# Designing a minibinder against a tetratricopeptide repeat-containing protein

The target is a tetratricopeptide repeat-containing protein, possibly a single domain of it. The binding site spans several helices and nearby loops.

Target sequence: MTVQLIAQKAKALARMGRRDEMLDTLERGRVVLDGMPYPDNIENHFMVDPSKYDFYAMDCYRQIGENRLARELSDEVIRASTDFHGNERWPMRIAEAQVTLGIVAAREGNLDEAVGYGRRALSGDRKSLPSLAMHSRDLSQVLTERYADEPETEAYLEQLQSIQSQ

The binder is an 84-residue helical miniprotein.

Starting binder: PTEEEFEKYFKIFSEAFREIMGITEKQFDKLMEKLKQLKKKFEEYVKFAIKEGLVGDDPEAVMEVFIDDTVFDHYDEYMEIANS

The two are predicted to dock like this:
Amino acid sequence: MTVQLIAQKAKALARMGRRDEMLDTLERGRVVLDGMPYPDNIENHFMVDPSKYDFYAMDCYRQIGENRLARELSDEVIRASTDFHGNERWPMRIAEAQVTLGIVAAREGNLDEAVGYGRRALSGDRKSLPSLAMHSRDLSQVLTERYADEPETEAYLEQLQSIQSQ
Amino acid sequence: PTEEEFEKYFKIFSEAFREIMGITEKQFDKLMEKLKQLKKKFEEYVKFAIKEGLVGDDPEAVMEVFIDDTVFDHYDEYMEIANS
């Protein structure tokens, strides 16, 4: 079983709420990845380097409510997906990491920080609008559940709706 | 998995893929025709999901997981092919 399939299994288990199996699967994938040479063709659609694996783990930890680990991995994903000039090498990975940081901030009571991350995720070029809307849905849900009447929540939801209508 | 079971879930996969990418069935078919290796990998994902018992009560949600992070690093490339 390839590292990519292991990581995708872990993401599916997280979605299904099967926490212990997800954690075991993530650890198994990390062990396999550590035993592999660093891939020299990261442009291959199905290769998984350590930073791509961190991207999968980030989503798993967010999904099961592990906020500290989700934040740590989100920071690493952003760093690894940005070149030394500050340009985005992997814009969709950065956007999902920013949404994850927004969700974590919202869970921790930091509305301004949550909206700030959510808006950053929506900015820039080279992004799939359908995918961006799908990732932003989870942040919108947290904001609506916890901060429904706040002006910052309303402004974010309007911005997101404006992008989806393009 | 049986042929019937595979066809059922591959249809769900293909529908989820088209929705996430924002493409038509015709564009999806063109993408699969031009990228044989991609099609083969998507078939392997569907078979894997069935074998590992990951299709549960909401198979579309699981297929979305497999699609989202696997393909969107190459969104521009896939859209160019789908629109060609």

All structures and binding effects here are model predictions, and experiments might disagree. Each mutant is built on the best design so far and compared with it, and its swaps carry forward only where stated.

## T70L and H74Y

What do T70L and H74Y do in the binder's third helix?

Result: Predicted affinity falls. Thr70 rests against the target's Phe46, and His74 hydrogen-bonds to its His45. Neither larger replacement holds a steady contact, which may explain the loss.

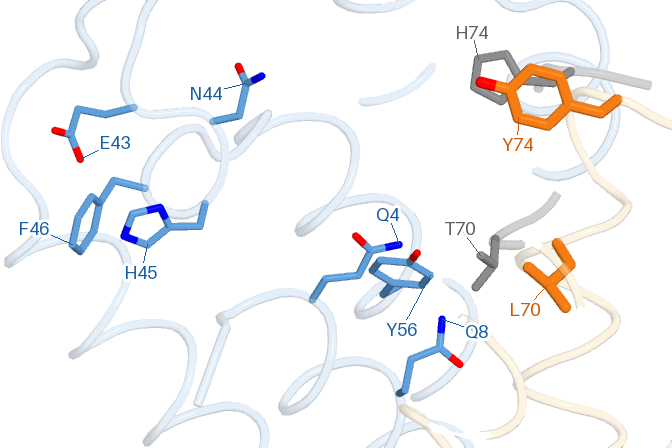
H74Y and T70L near the target's His45 and Phe46, with old side chains gray, new ones orange and target residues blue. Only one of the repeated predictions is pictured each time, with dashes for its possible hydrogen bonds; the text follows the consensus of the predictions, so the two can differ.

## E19A, E52G and F66W

How does the binder take E19A, E52G and F66W, spread across three helices?

Result: The mutant underperforms in silico. Glycine gives up Glu52's salt bridge to the target's Lys9, and the pose shifts. Ala19 has no steady partner, and Trp66, like Phe66, only grazes the target's Gln8.

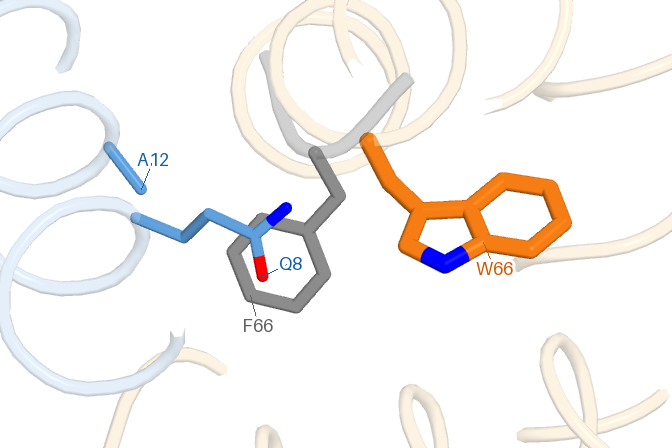
F66W with the target's Gln8 and Ala12.

## I20Q and F72D

What if I20Q and F72D make two hydrophobic positions polar?

Result: Predicted affinity rises, and both swaps carry forward. Gln20 still lies against the target's Met134 and adds a backbone hydrogen bond with its Ser128. Position 72 trades the target's Met92 for Phe55, though the aspartate sits near the like-charged Glu96. Neither swap can be credited alone.

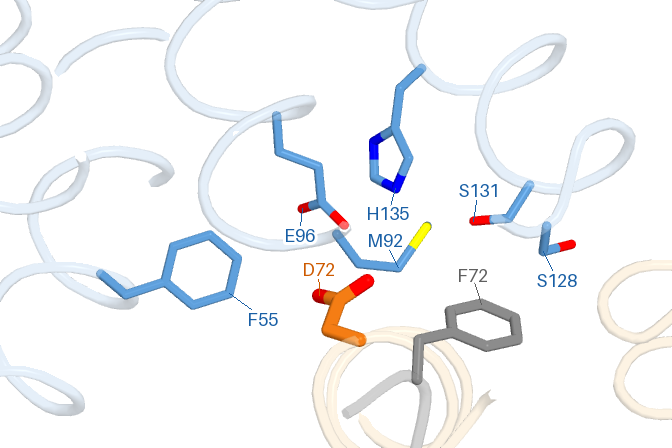
F72D with the target's Phe55, Met92 and Glu96.

## F48I and E77D

How do the smaller side chains of F48I and E77D fare?

Result: Predicted affinity falls sharply. In helix 2, Phe48 spans the target's Met1, Leu5 and Lys9, whereas isoleucine reaches only Leu5. Position 77 has no steady contact either way, so the missing ring is the likelier cause.

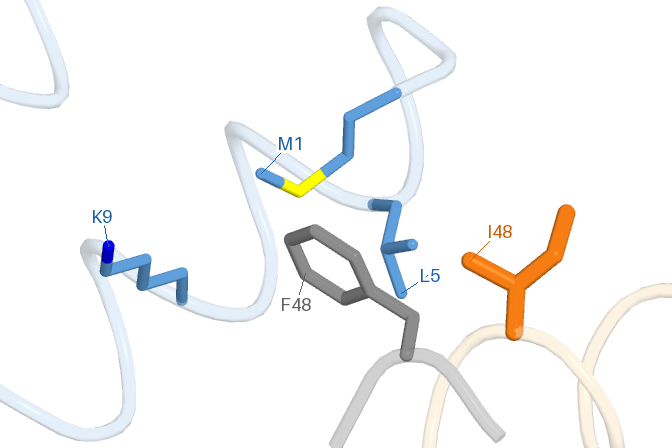
F48I with the target's Met1, Leu5 and Lys9.

## K41Y, Y45L and F66M

What comes of rearranging the aromatics with K41Y, Y45L and F66M?

Result: The mutant scores about level with the best design so far. Tyr41 hydrogen-bonds to the target's Gln4 and Gln8, Leu45 meets its Leu5 and Gln8, and Met66 nestles against its Gln8 and Ala12. Losses elsewhere, including Asp68's salt bridge to the target's Arg15, may offset these gains.

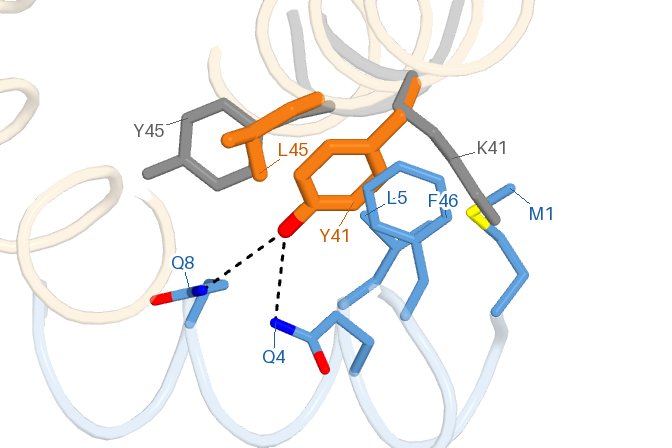
K41Y and Y45L with the target's Gln4, Leu5, Gln8 and Phe46.

## R18M, A49M and D68E

What happens when R18M and A49M add methionines and D68E lengthens an acid?

Result: The mutant outperforms in silico, and all three swaps are kept. Met49 reaches the target's Lys9, which alanine does not. Glu68 retains the salt bridge to the target's Arg15 and adds its Lys11 and His135, despite nearing its acidic Asp59 and Glu96. Binder position 18 stays out of steady contact.

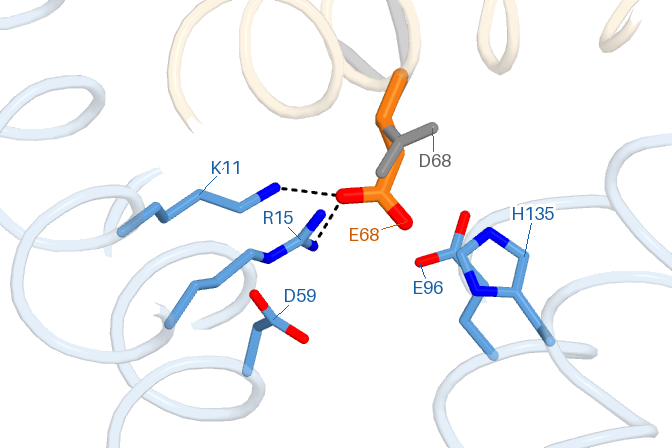
D68E with the target's Lys11, Arg15, Asp59, Glu96 and His135.

## F48D, E52V and D73G

What follows when F48D, E52V and D73G move the binder's negative charges?

Result: Predicted affinity falls. Asp48 keeps only the target's Leu5, and Val52 touches its Lys9 without pairing with the charge. Gly73 forfeits salt bridges to the target's Lys52 and Arg93. Any of these could contribute.

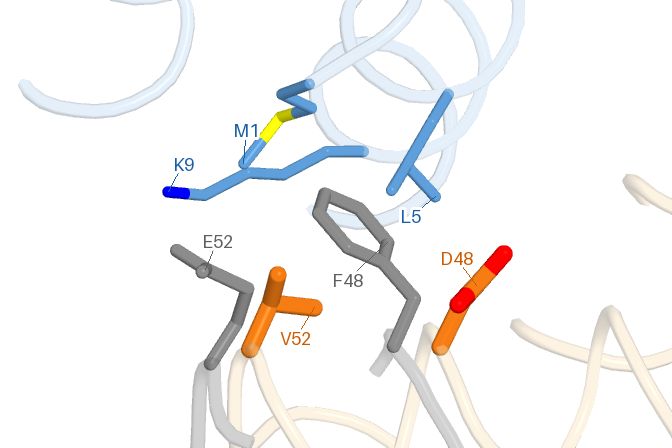
F48D and E52V with the target's Met1, Leu5 and Lys9.

## Q20I and E68D

What if Q20I and E68D restore two starting residues?

Result: Predicted affinity is essentially unchanged. Ile20 makes the backbone hydrogen bond with the target's Ser128, so that bond needs no glutamine. Asp68 loses the target's Lys11 and His135 but keeps its Arg15 and escapes the nearby acids. Either acid appears workable.

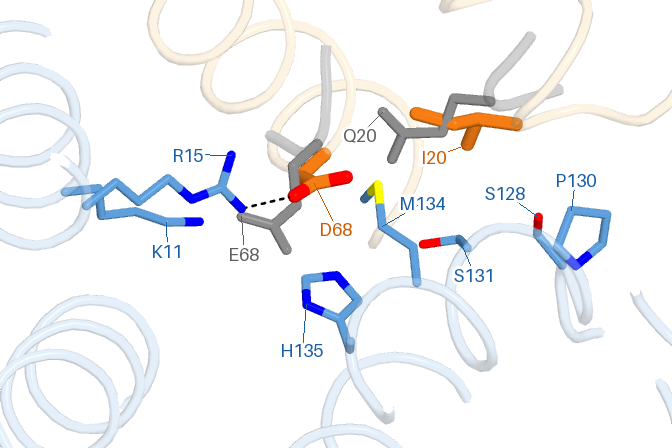
E68D and Q20I with the target's Arg15, Ser128, Met134 and His135.

## F48L, E64D and Y75L

Can leucines and a shorter acid serve, as in F48L, E64D and Y75L?

Result: The mutant scores far below the best design so far. Leu48 holds the target's Met1 and Leu5 but, like isoleucine and aspartate, misses its Lys9. Asp64 loses a salt bridge to the target's Arg15, and position 75 moves from its Pro130 to Lys127 and Ser128, so the blame may be shared.

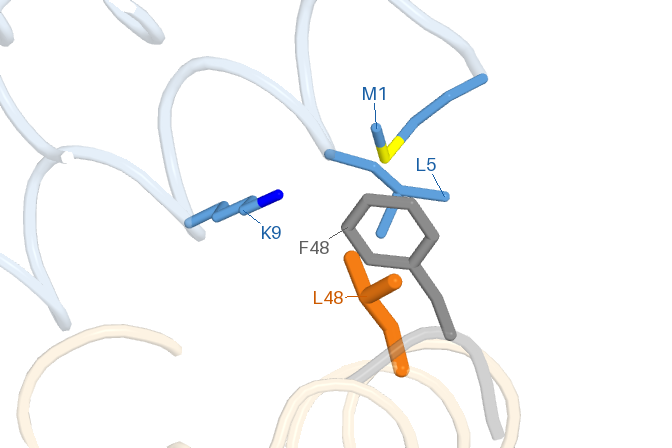
F48L with the target's Met1, Leu5 and Lys9.

## E19K and H74D

Do the charge changes E19K and H74D matter?

Result: Predicted affinity holds about steady. Position 19 only brushes the target's Pro130 with either charge. Asp74 hydrogen-bonds to the target's His45, where His74 by now has no steady contact, but the new bond brings no evident gain.

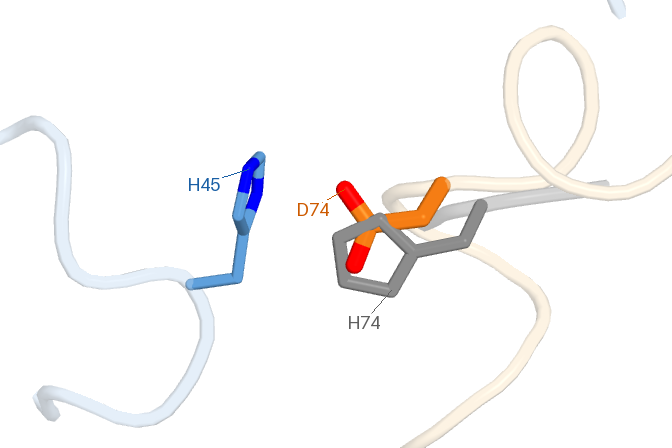
H74D with the target's His45.

## E44R, Y45F and E52D

How does helix 2 respond to E44R, Y45F and E52D?

Result: The mutant underperforms in silico. Arg44 loosens Glu44's contact with the target's Leu5, while Phe45 and Asp52 keep their predecessors' partners. An extra positive charge may be unwelcome near this lysine-rich target helix, but the contacts explain little.

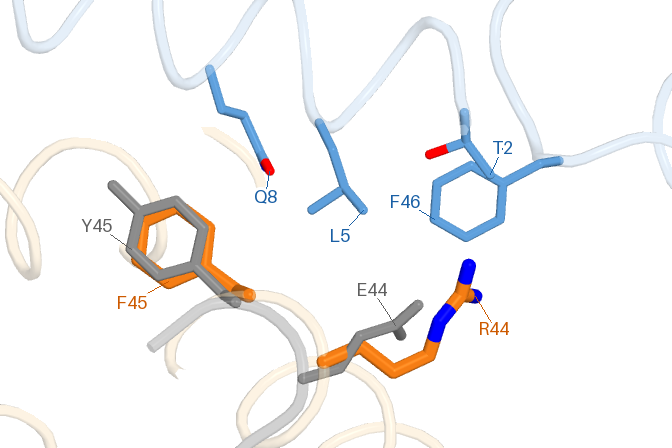
Y45F and E44R with the target's Leu5 and Gln8.

## Q20I and D69L

What if Q20I and D69L make the binder more hydrophobic?

Result: Predicted affinity drops steeply. Asp69 hydrogen-bonds to the target's Gln4, Gln8 and Tyr56 and pairs with its Lys52, none of which a leucine side chain can do. The pose shifts, leaving Ile20 just skimming the target. Since Ile20 is tolerated alongside E68D, D69L is the stronger suspect.

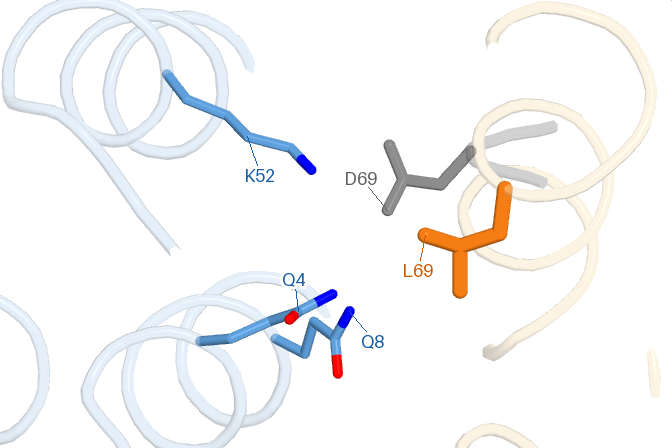
D69L with the target's Gln4, Gln8 and Lys52, the old binder laid onto the new pose.

## V62Y and E68Y

What do the tyrosines of V62Y and E68Y bring to helix 3?

Result: The mutant underperforms badly in silico. Tyr68 lies against the target's Met134 and His135 but surrenders the salt bridges to its Lys11 and Arg15. Position 62 remains marginal. Charge probably serves position 68 better than bulk.

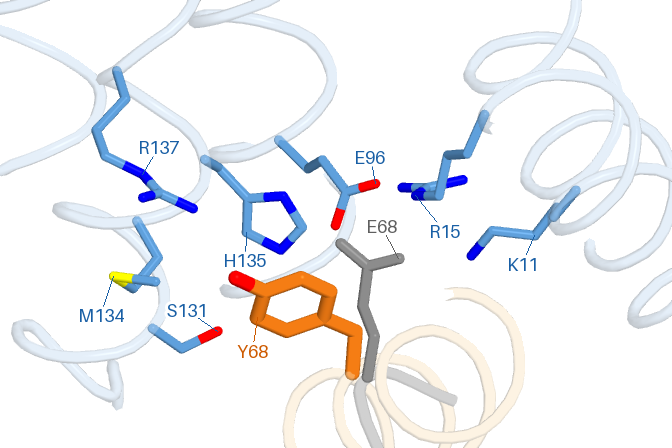
E68Y with the target's Lys11, Arg15, Met134 and His135.

## L54Y and D69Q

How about L54Y in a binder loop, paired with the polar but uncharged D69Q?

Result: Predicted affinity falls a long way. Tyr54 keeps leucine's partners and adds the target's Arg18. Gln69 touches the target's Lys11 and Tyr56 without aspartate's hydrogen bonds or salt bridge. Together with D69L, this suggests that the site needs the short carboxylate.

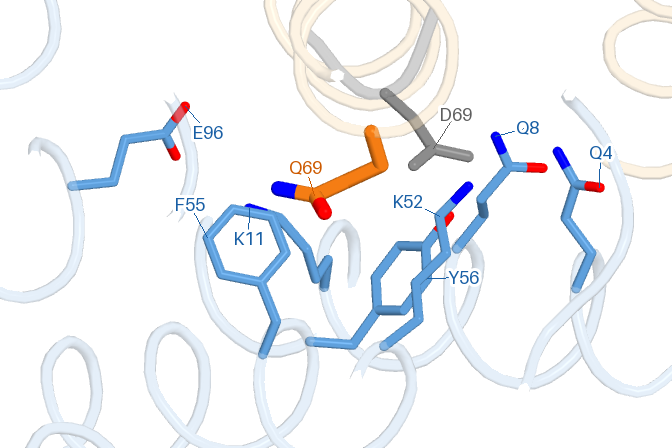
D69Q with the target's Gln8, Lys11, Lys52 and Tyr56.

## A16E and E80K

What do A16E and E80K do from opposite ends of the binder?

Result: The mutant scores above the best design so far and replaces it. Neither position touches the target steadily, before or after. Elsewhere, Asp69's salt bridge moves from the target's Lys52 to its Lys11, and Tyr75 gains its Arg126. The effect may be indirect, and the contacts do not settle why.

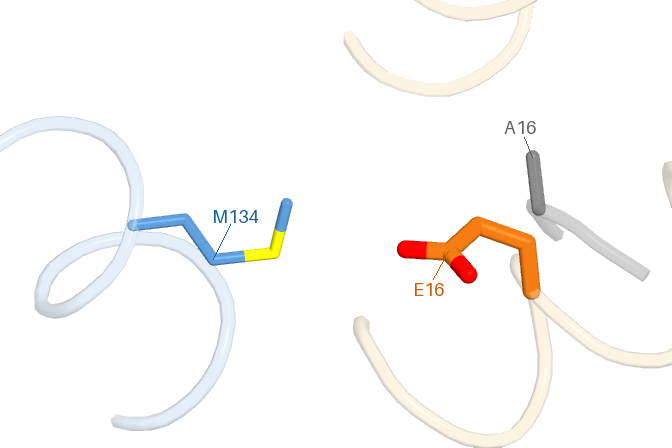
A16E with the target's Met134.

## K41R and D73E

What if K41R and D73E keep their charges but change shape?

Result: Predicted affinity falls. Arg41 rests on the target's Phe46 as lysine does, while Glu73 pairs with its Arg93 instead of Lys52. Gly73 also lacks the Lys52 bridge, so that partner may matter.

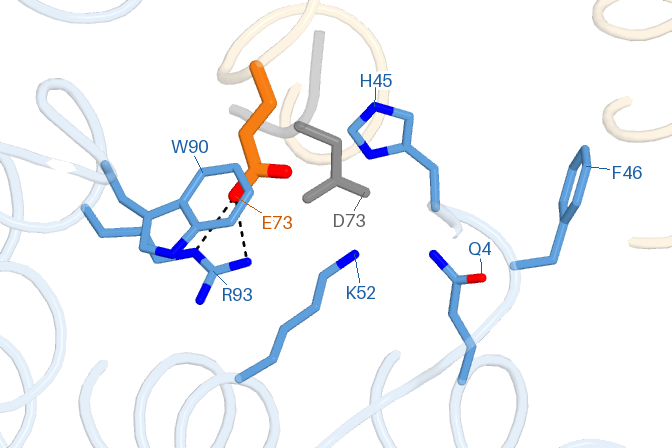
D73E with the target's Lys52 and Arg93.

## Q20I, K26E and M49S

How does Q20I fare alongside K26E and M49S?

Result: The mutant scores below the best design so far. Ile20 keeps the target's Ser128 and Met134, and position 26 makes no steady contact. Ser49 loses methionine's reach to the target's Lys9, a plausible cause, though not an isolated one.

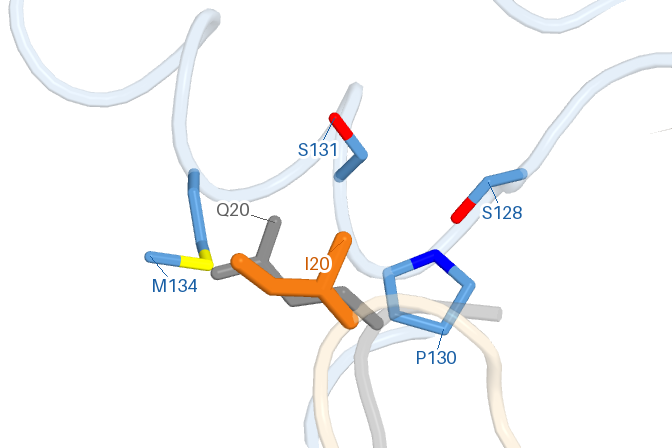
Q20I with the target's Ser128, Ser131 and Met134.

## The final design

The best design overall carries A16E, R18M, I20Q, A49M, D68E, F72D and E80K. It far outperforms the start in silico, and its interface is predicted with confidence.

Final binder: PTEEEFEKYFKIFSEEFMEQMGITEKQFDKLMEKLKQLKKKFEEYVKFMIKEGLVGDDPEAVMEVFIEDTVDDHYDEYMKIANS

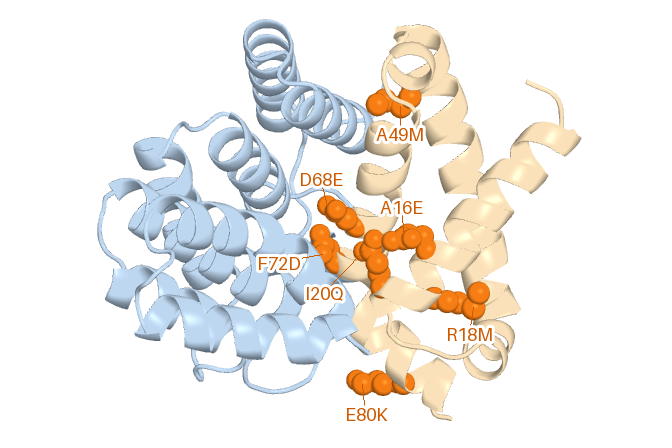
The final complex, with the target pale blue, the binder pale orange and side chains that differ from the start as orange spheres.

## What this target wants

The predictions favor large nonpolar side chains against the target's first helix. Binder Phe48 covers the target's Met1, Leu5 and Lys9, flanked by Tyr45 and Met49, while binder Glu52 pairs with the lysine's charge.

Along binder helix 3, they favor acids facing the target's basic residues: Glu or Asp at 68 for Arg15, Asp69 for Lys11 or Lys52 with a hydrogen bond to Tyr56, and Asp73 for Lys52. Binder Tyr75 and Asp76 hold the target's loop around Arg126, and position 20 can meet its Met134 with glutamine or isoleucine.

Because the swaps come in groups, these preferences are inferences. The predictions argue against shrinking positions 48 or 49, removing the charge at 52, 68 or 69, or replacing Asp73, and they show that added contacts need not raise predicted affinity.